# Substitutions in a minibinder against a Microbulbifer aldehyde-activating protein

The site on this aldehyde-activating protein from Microbulbifer mixes aromatic rings, aliphatic side chains and cysteines with acidic and basic residues. A binder has to cover the nonpolar surface while leaving the charges either paired or in water. Here the binder has 66 residues and three helices.

Target sequence: MKPFGSCHCGNIPLEVARLPTEVTSCNCSLCRRYAGLWAYYEPSEVNIHYQNPVKSFYIWGDRDIEHHRCHSCGCLTHHITTDKCPVKRIAVNARMAAPELLKNLKIRQVDGASF

Starting binder: QSEPERGFDVMMRWFPPIFARKLLRGFRAYREAEARGDLDSLAPEDRRVYESMMAQGRRILAERAQ

Predicted starting complex, target first:
Amino acid sequence: MKPFGSCHCGNIPLEVARLPTEVTSCNCSLCRRYAGLWAYYEPSEVNIHYQNPVKSFYIWGDRDIEHHRCHSCGCLTHHITTDKCPVKRIAVNARMAAPELLKNLKIRQVDGASF
Amino acid sequence: QSEPERGFDVMMRWFPPIFARKLLRGFRAYREAEARGDLDSLAPEDRRVYESMMAQGRRILAERAQ
Repeated sequence: MKPFGSCHCGNIPLEVARLPTEVTSCNCSLCRRYAGLWAYYEPSEVNIHYQNPVKSFYIWGDRDIEHHRCHSCGCLTHHITTDKCPVKRIAVNARMAAPELLKNLKIRQVDGASF
Repeated sequence: QSEPERGFDVMMRWFPPIFARKLLRGFRAYREAEARGDLDSLAPEDRRVYESMMAQGRRILAERAQ
């Protein structure tokens, strides 16, 4: 596993099996408010090492996705599909990574708002 | 594999999972209408989801071919 980044206070370090080559920027209602840059992984490809294991997340509607944040500093670190979701994925927010990791990453624009 | 099936697979794999349920519902509505031999029977909202899935799925396939 390779270091990816963390929330600002260090409570939620993120590790990934391979560093991403691209991230997704979605214009749907939630994502435009969160401004997340999502790198998608299989669940086994991501390690999330809470220093303090207090979980904080937003979930709504069909309850398919948990959007997780640090309970202390508020950083939006990752989102996880629930067992209700038709697919199984974890996404890490590339905004948690240092600028040199993000250098030259392709940002894929996704039109979620038209759904 | 049909184009709708390929488009659905690509979208479920690569599109944000927040939309996965809507994609699944739209694809199922397509499959049911196809099985009846009457794709004209798709409800307008299901047709909009299907059309968006096909368009965005084609875009992803083109990107991945490079």

All structures and binding effects described here are computed, and none is measured in a laboratory. Each step makes one or two substitutions in the current lead, the best binder so far, and is compared with it.

## Step 1: R25Y + I60K

Binder R25, in helix 2, has no stable contact with the target, and I60, in helix 3, grazes target R108. The variant ranks far lower and is dropped. It has no reliable modelled pose. Lysine beside R108 may be repelled, but the effects of the two substitutions cannot be separated.

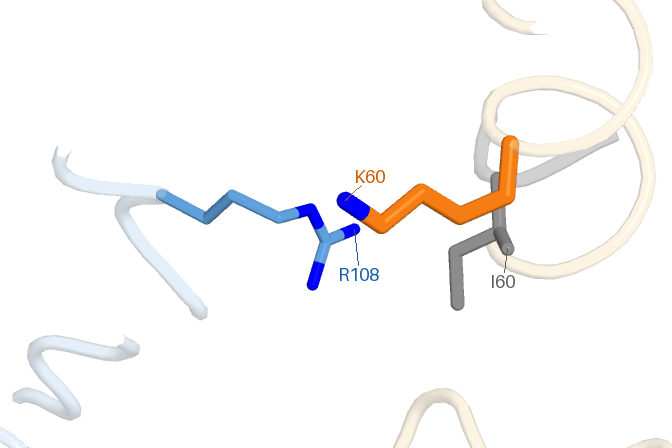
I60K overlaid on the lead's pose near target R108, with the old side chain gray, the new one orange and the target blue. Each close-up shows one of several predicted models, with close polar atoms joined by dashes; only those that persist from model to model count as bonds in the text.

## Step 2: M12E

M12, in binder helix 1, rests against target V87. With glutamate, predicted affinity is higher, and this variant becomes the current lead. E12 keeps the V87 contact and adds a salt bridge and a backbone hydrogen bond to target R89, which probably help anchor the helix. Elsewhere, binder Q56 gains a hydrogen bond to target S114.

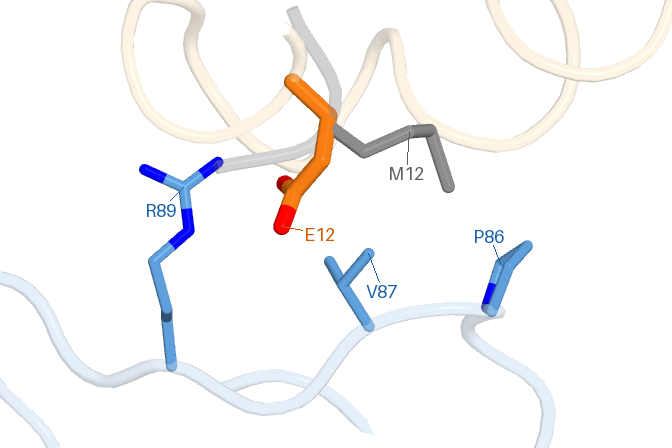
M12E beside target P86, V87 and R89.

## Step 3: P17V

P17 begins binder helix 2, nestled among target Y40, I65, T81 and R89. The valine variant is predicted to bind far worse and cannot be placed with confidence. Valine is also nonpolar, so the likely loss is proline's ring shape and its restraint on the backbone.

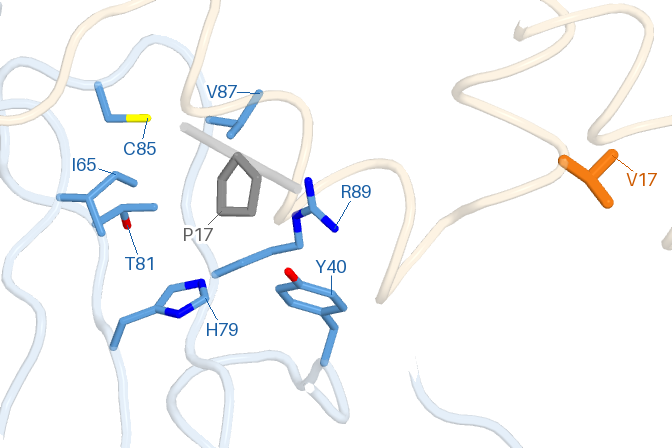
P17V overlaid on the lead's pose among target Y40, I65, T81 and R89.

## Step 4: E63Y

In the current lead, E63 of helix 3 only brushes target K106 and R108. Tyrosine ranks far lower, leaving the pose uncertain. An acid may be useful near these basic residues, though such light contacts do not explain so large a drop.

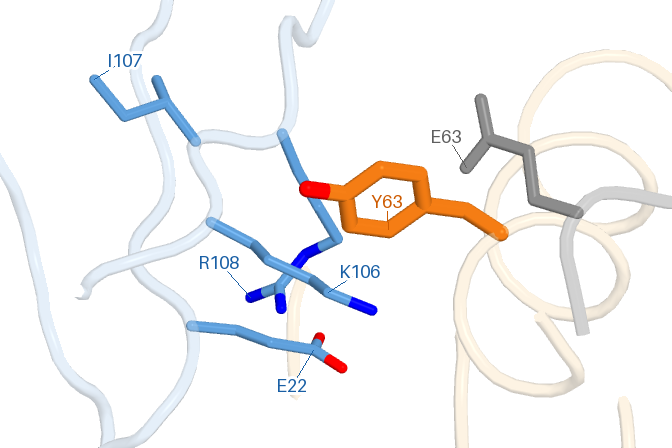
E63Y near target E22, K106 and R108.

## Step 5: E12M + P16W

Binder E12 engages target V87 and R89, while P16, in the loop after helix 1, lies against target T24, C26 and V110. Predicted affinity is lower, so both stay. M12 retains only V87, W16 finds no lasting partner, and binder R13 and F15 lose their backbone hydrogen bonds to R89. Reversing step 2 probably contributes, and the bulky tryptophan may also displace the loop.

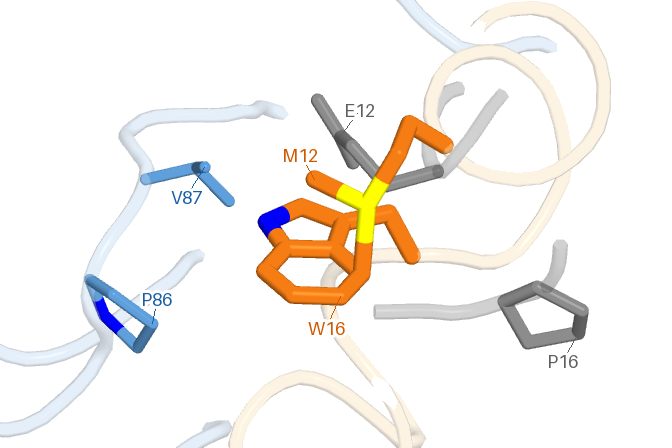
E12M + P16W near target P86 and V87, with the old binder overlaid on the new pose.

## Step 6: R48L

R48, in binder helix 3, makes glancing contact with target S114. The substitution ranks far lower. L48 has no consistent target contact, the salt bridge from binder E12 to target R89 disappears, and binder V49 leaves target F115. The helix may shift, but the local contacts alone do not account for the loss.

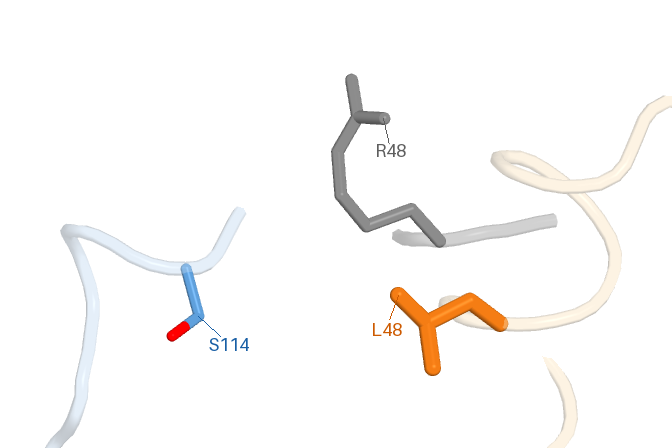
R48L beside target S114.

## Step 7: R13Y + F15E

Binder R13, in helix 1, pairs with target E42, and loop residue F15 covers target V110 and F115. Both form backbone hydrogen bonds to target R89. This variant is predicted to bind far worse, and no dependable pose emerges. Losing the charge pair, putting an acid against nonpolar surface, or both could be responsible.

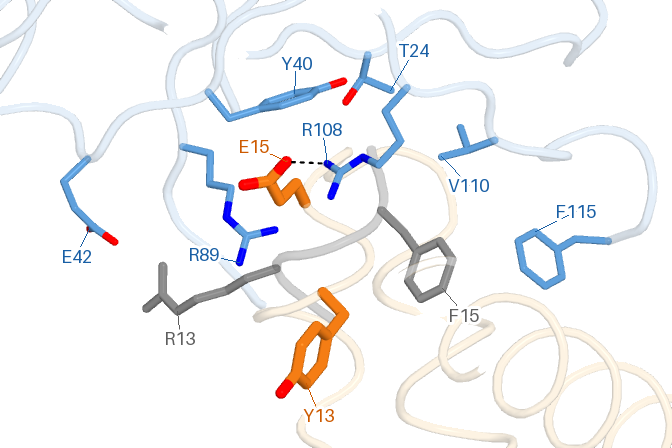
R13Y + F15E with target E42, R89, V110 and F115.

## Step 8: F19H + R64E

F19, in binder helix 2, contacts target C26, C28, G112 and F115, while R64, in helix 3, has no regular partner. The pair ranks higher and is carried forward. H19 keeps the same neighbours with a smaller, more polar ring, E64 sits near the like charge of target E22, and binder Q56 gains contact with target F115. These contacts offer no clear explanation, and neither substitution can take sole credit.

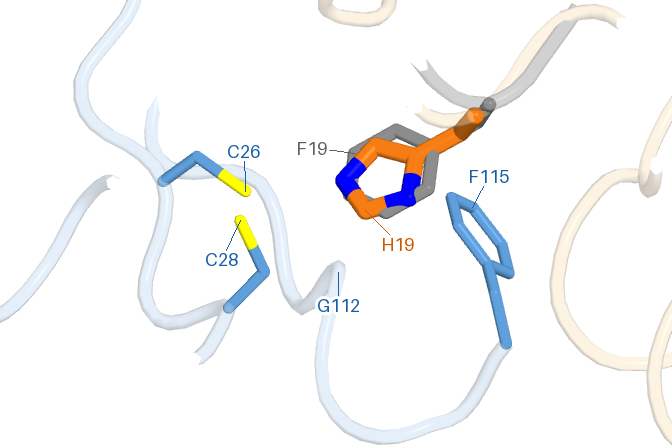
F19H among target C26, C28, G112 and F115.

## Step 9: E64A

The new binder E64 lies close to target E22, another acid. With alanine, predicted affinity is about the same, and the current lead keeps E64. A64 just reaches target K106, and binder E12 loses its salt bridge. Glutamate at 64 thus appears dispensable, suggesting that step 8 benefits from H19 or from removing R64.

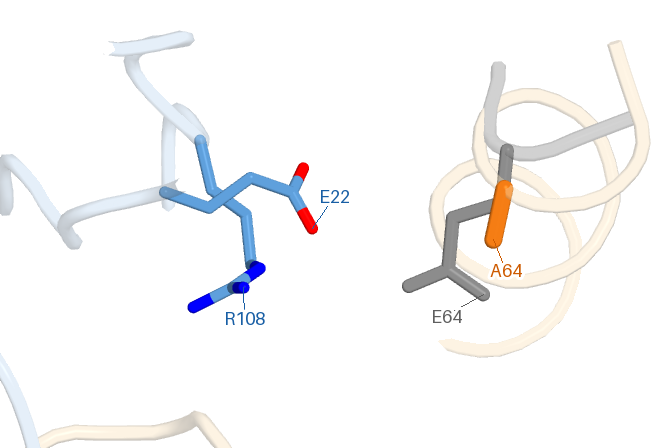
E64A near target E22 and R108.

## Step 10: Q56K

From binder helix 3, Q56 hydrogen-bonds to target S114 and the backbone of target D111, and also touches target F115. Lysine ranks far lower, with no trustworthy pose. Glutamine's neutral amide both donates and accepts hydrogen bonds, whereas lysine is charged and only donates, so it probably cannot serve the same partners.

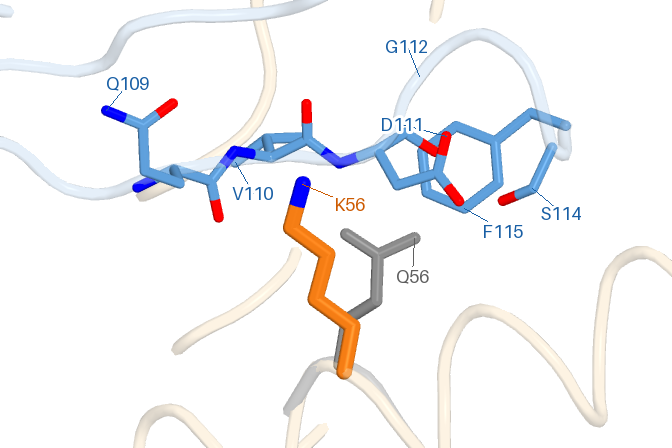
Q56K overlaid on the lead's pose beside target D111, S114 and F115.

## Step 11: I18H

I18, in binder helix 2, meets a nonpolar patch of target L30, W60 and I65. The ranking is essentially unchanged, and I18 stays. H18 lies against target C28 and W60, so its ring may replace enough of the packing to break even.

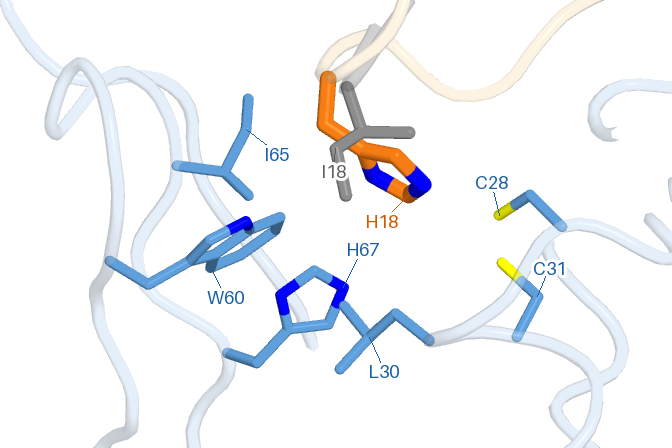
I18H among target C28, L30, W60 and I65.

## Step 12: P16E + P17E

At the entrance to binder helix 2, P16 touches target T24, C26 and V110, and P17 fits among target Y40, I65, H79, T81 and R89. Predicted affinity is far lower with the two glutamates, and the binder's placement is uncertain. They likely loosen the turn and bring charge into a snug site. Given step 3, losing P17 could be enough.

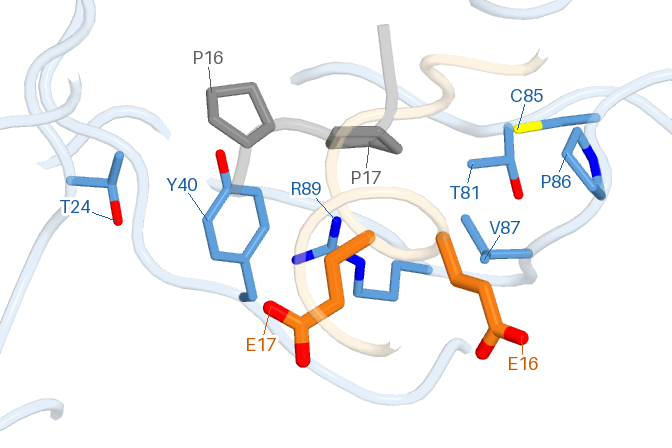
P16E + P17E overlaid on the lead's pose near target T24, Y40, T81 and R89.

## Step 13: F15A

The binder's loop residue F15 leans on target V110 and F115 and has a backbone hydrogen bond to target R89. The alanine variant is predicted to bind better and becomes the current lead. A15 keeps only the hydrogen bond, but binder W14 gains contact with target E22 and a backbone hydrogen bond to target T24, while binder P16 reaches target C31. A small side chain may let the loop settle, outweighing the lost packing and the loss of the E12 salt bridge.

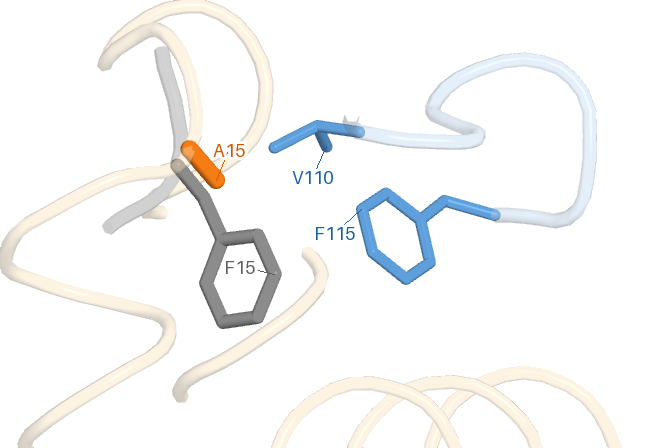
F15A beside target V110 and F115.

## Step 14: R21K

R21, in binder helix 2, forms salt bridges with target D62 and D64 and a hydrogen bond to the backbone of target K84. Lysine ranks about level, so R21 remains. K21 pairs with D62 and touches target P86, suggesting that positive charge matters more than arginine's full set of bonds.

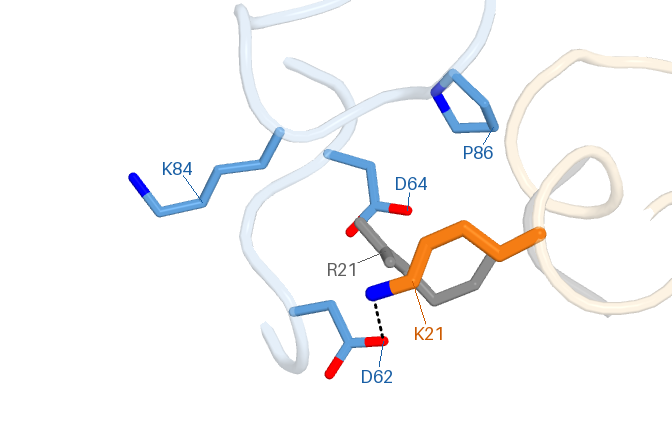
R21K with target D62, D64, K84 and P86.

## Step 15: V49W

V49, in binder helix 3, sits against target F115. With tryptophan, predicted affinity is far lower. W49 still touches that ring, and binder M11 now does too, so the contacts leave the drop unexplained. The large indole might disturb how the binder's helices fit together.

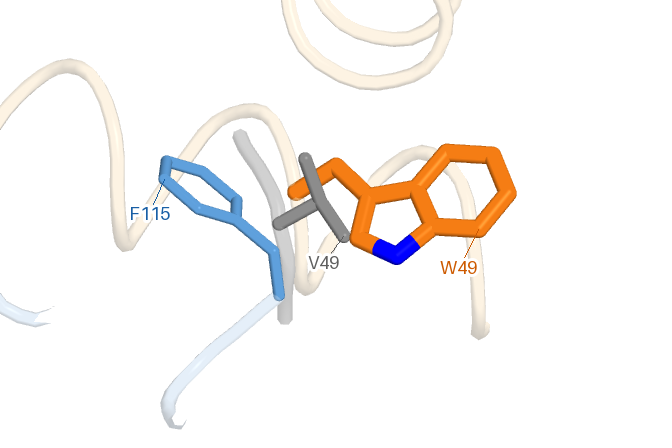
V49W beside target F115.

## Step 16: A15L

A15, in the binder's loop, contributes a backbone hydrogen bond to target R89. Leucine ranks lower, and alanine stays. L15 reaches target F115 but gives up that bond, while binder E12, P16 and H19 lose contact with target V87, C31 and F115, respectively. As in step 13, bulk here seems to cost the neighbours their fit.

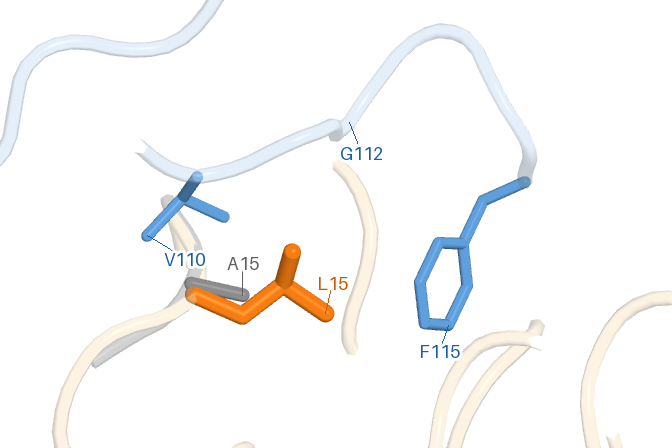
A15L near target V110, G112 and F115.

## Step 17: R21D + E64K

Both substitutions reverse a charge. Binder R21 pairs with target D62 and D64, and in the current lead E64 pairs with target R108. The variant is predicted to bind far worse. D21 faces the two acids, while K64 gains a salt bridge to target E22 but lies near R108. Repulsion at 21 is the likelier cause, since position 64 has neighbours of both signs, although neither substitution is tested alone.

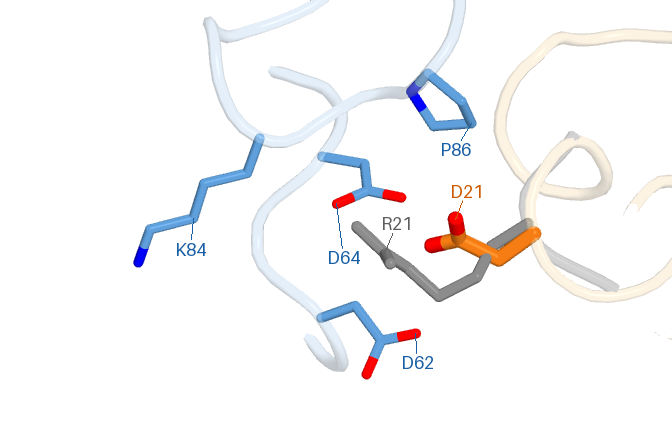
R21D with target D62, D64, K84 and P86.

## The final design: M12E + F15A + F19H + R64E

The lead from step 13 is the best overall. It ranks far higher than the starting binder, and its interface is modelled with confidence.

Final binder: QSEPERGFDVMERWAPPIHARKLLRGFRAYREAEARGDLDSLAPEDRRVYESMMAQGRRILAEEAQ

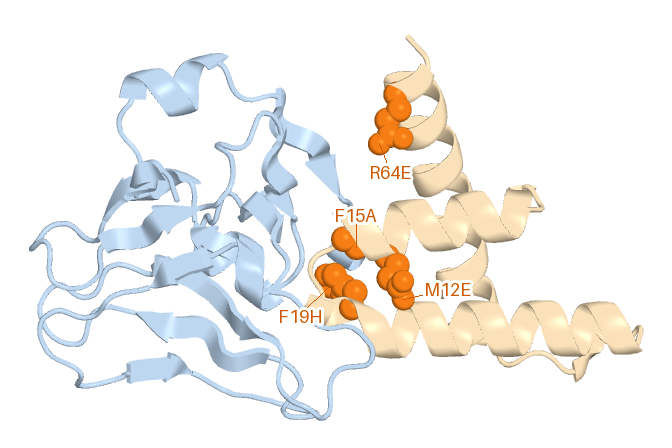
The final complex, with the target pale blue, the binder pale orange and the side chains from M12E, F15A, F19H and R64E as orange spheres.

## What this target wants from a binder

The predictions favor a closely fitted turn between helices 1 and 2. Binder residues 12, 13 and 15 make backbone hydrogen bonds to target R89, and W14 makes one to target T24. Glutamate is preferred to methionine at 12, and alanine to phenylalanine or leucine at 15. Proline is favored at 17, against target Y40 and I65, and probably at 16, which is only changed in pairs.

Along helix 2, position 18 accepts isoleucine or histidine, histidine fits at 19, and position 21 suits arginine or lysine opposite target D62 and D64. In helix 3, the predictions favor a compact valine at 49 against target F115 and glutamine at 56 for target D111 and S114. Binder R48 and E63 are worth keeping despite their sparse contacts, whereas 64 tolerates glutamate or alanine.

The changes to avoid, on these predictions, are added bulk at 15 or 49, loss of the proline at 17, lysine at 56 and, most likely, an acid at 21.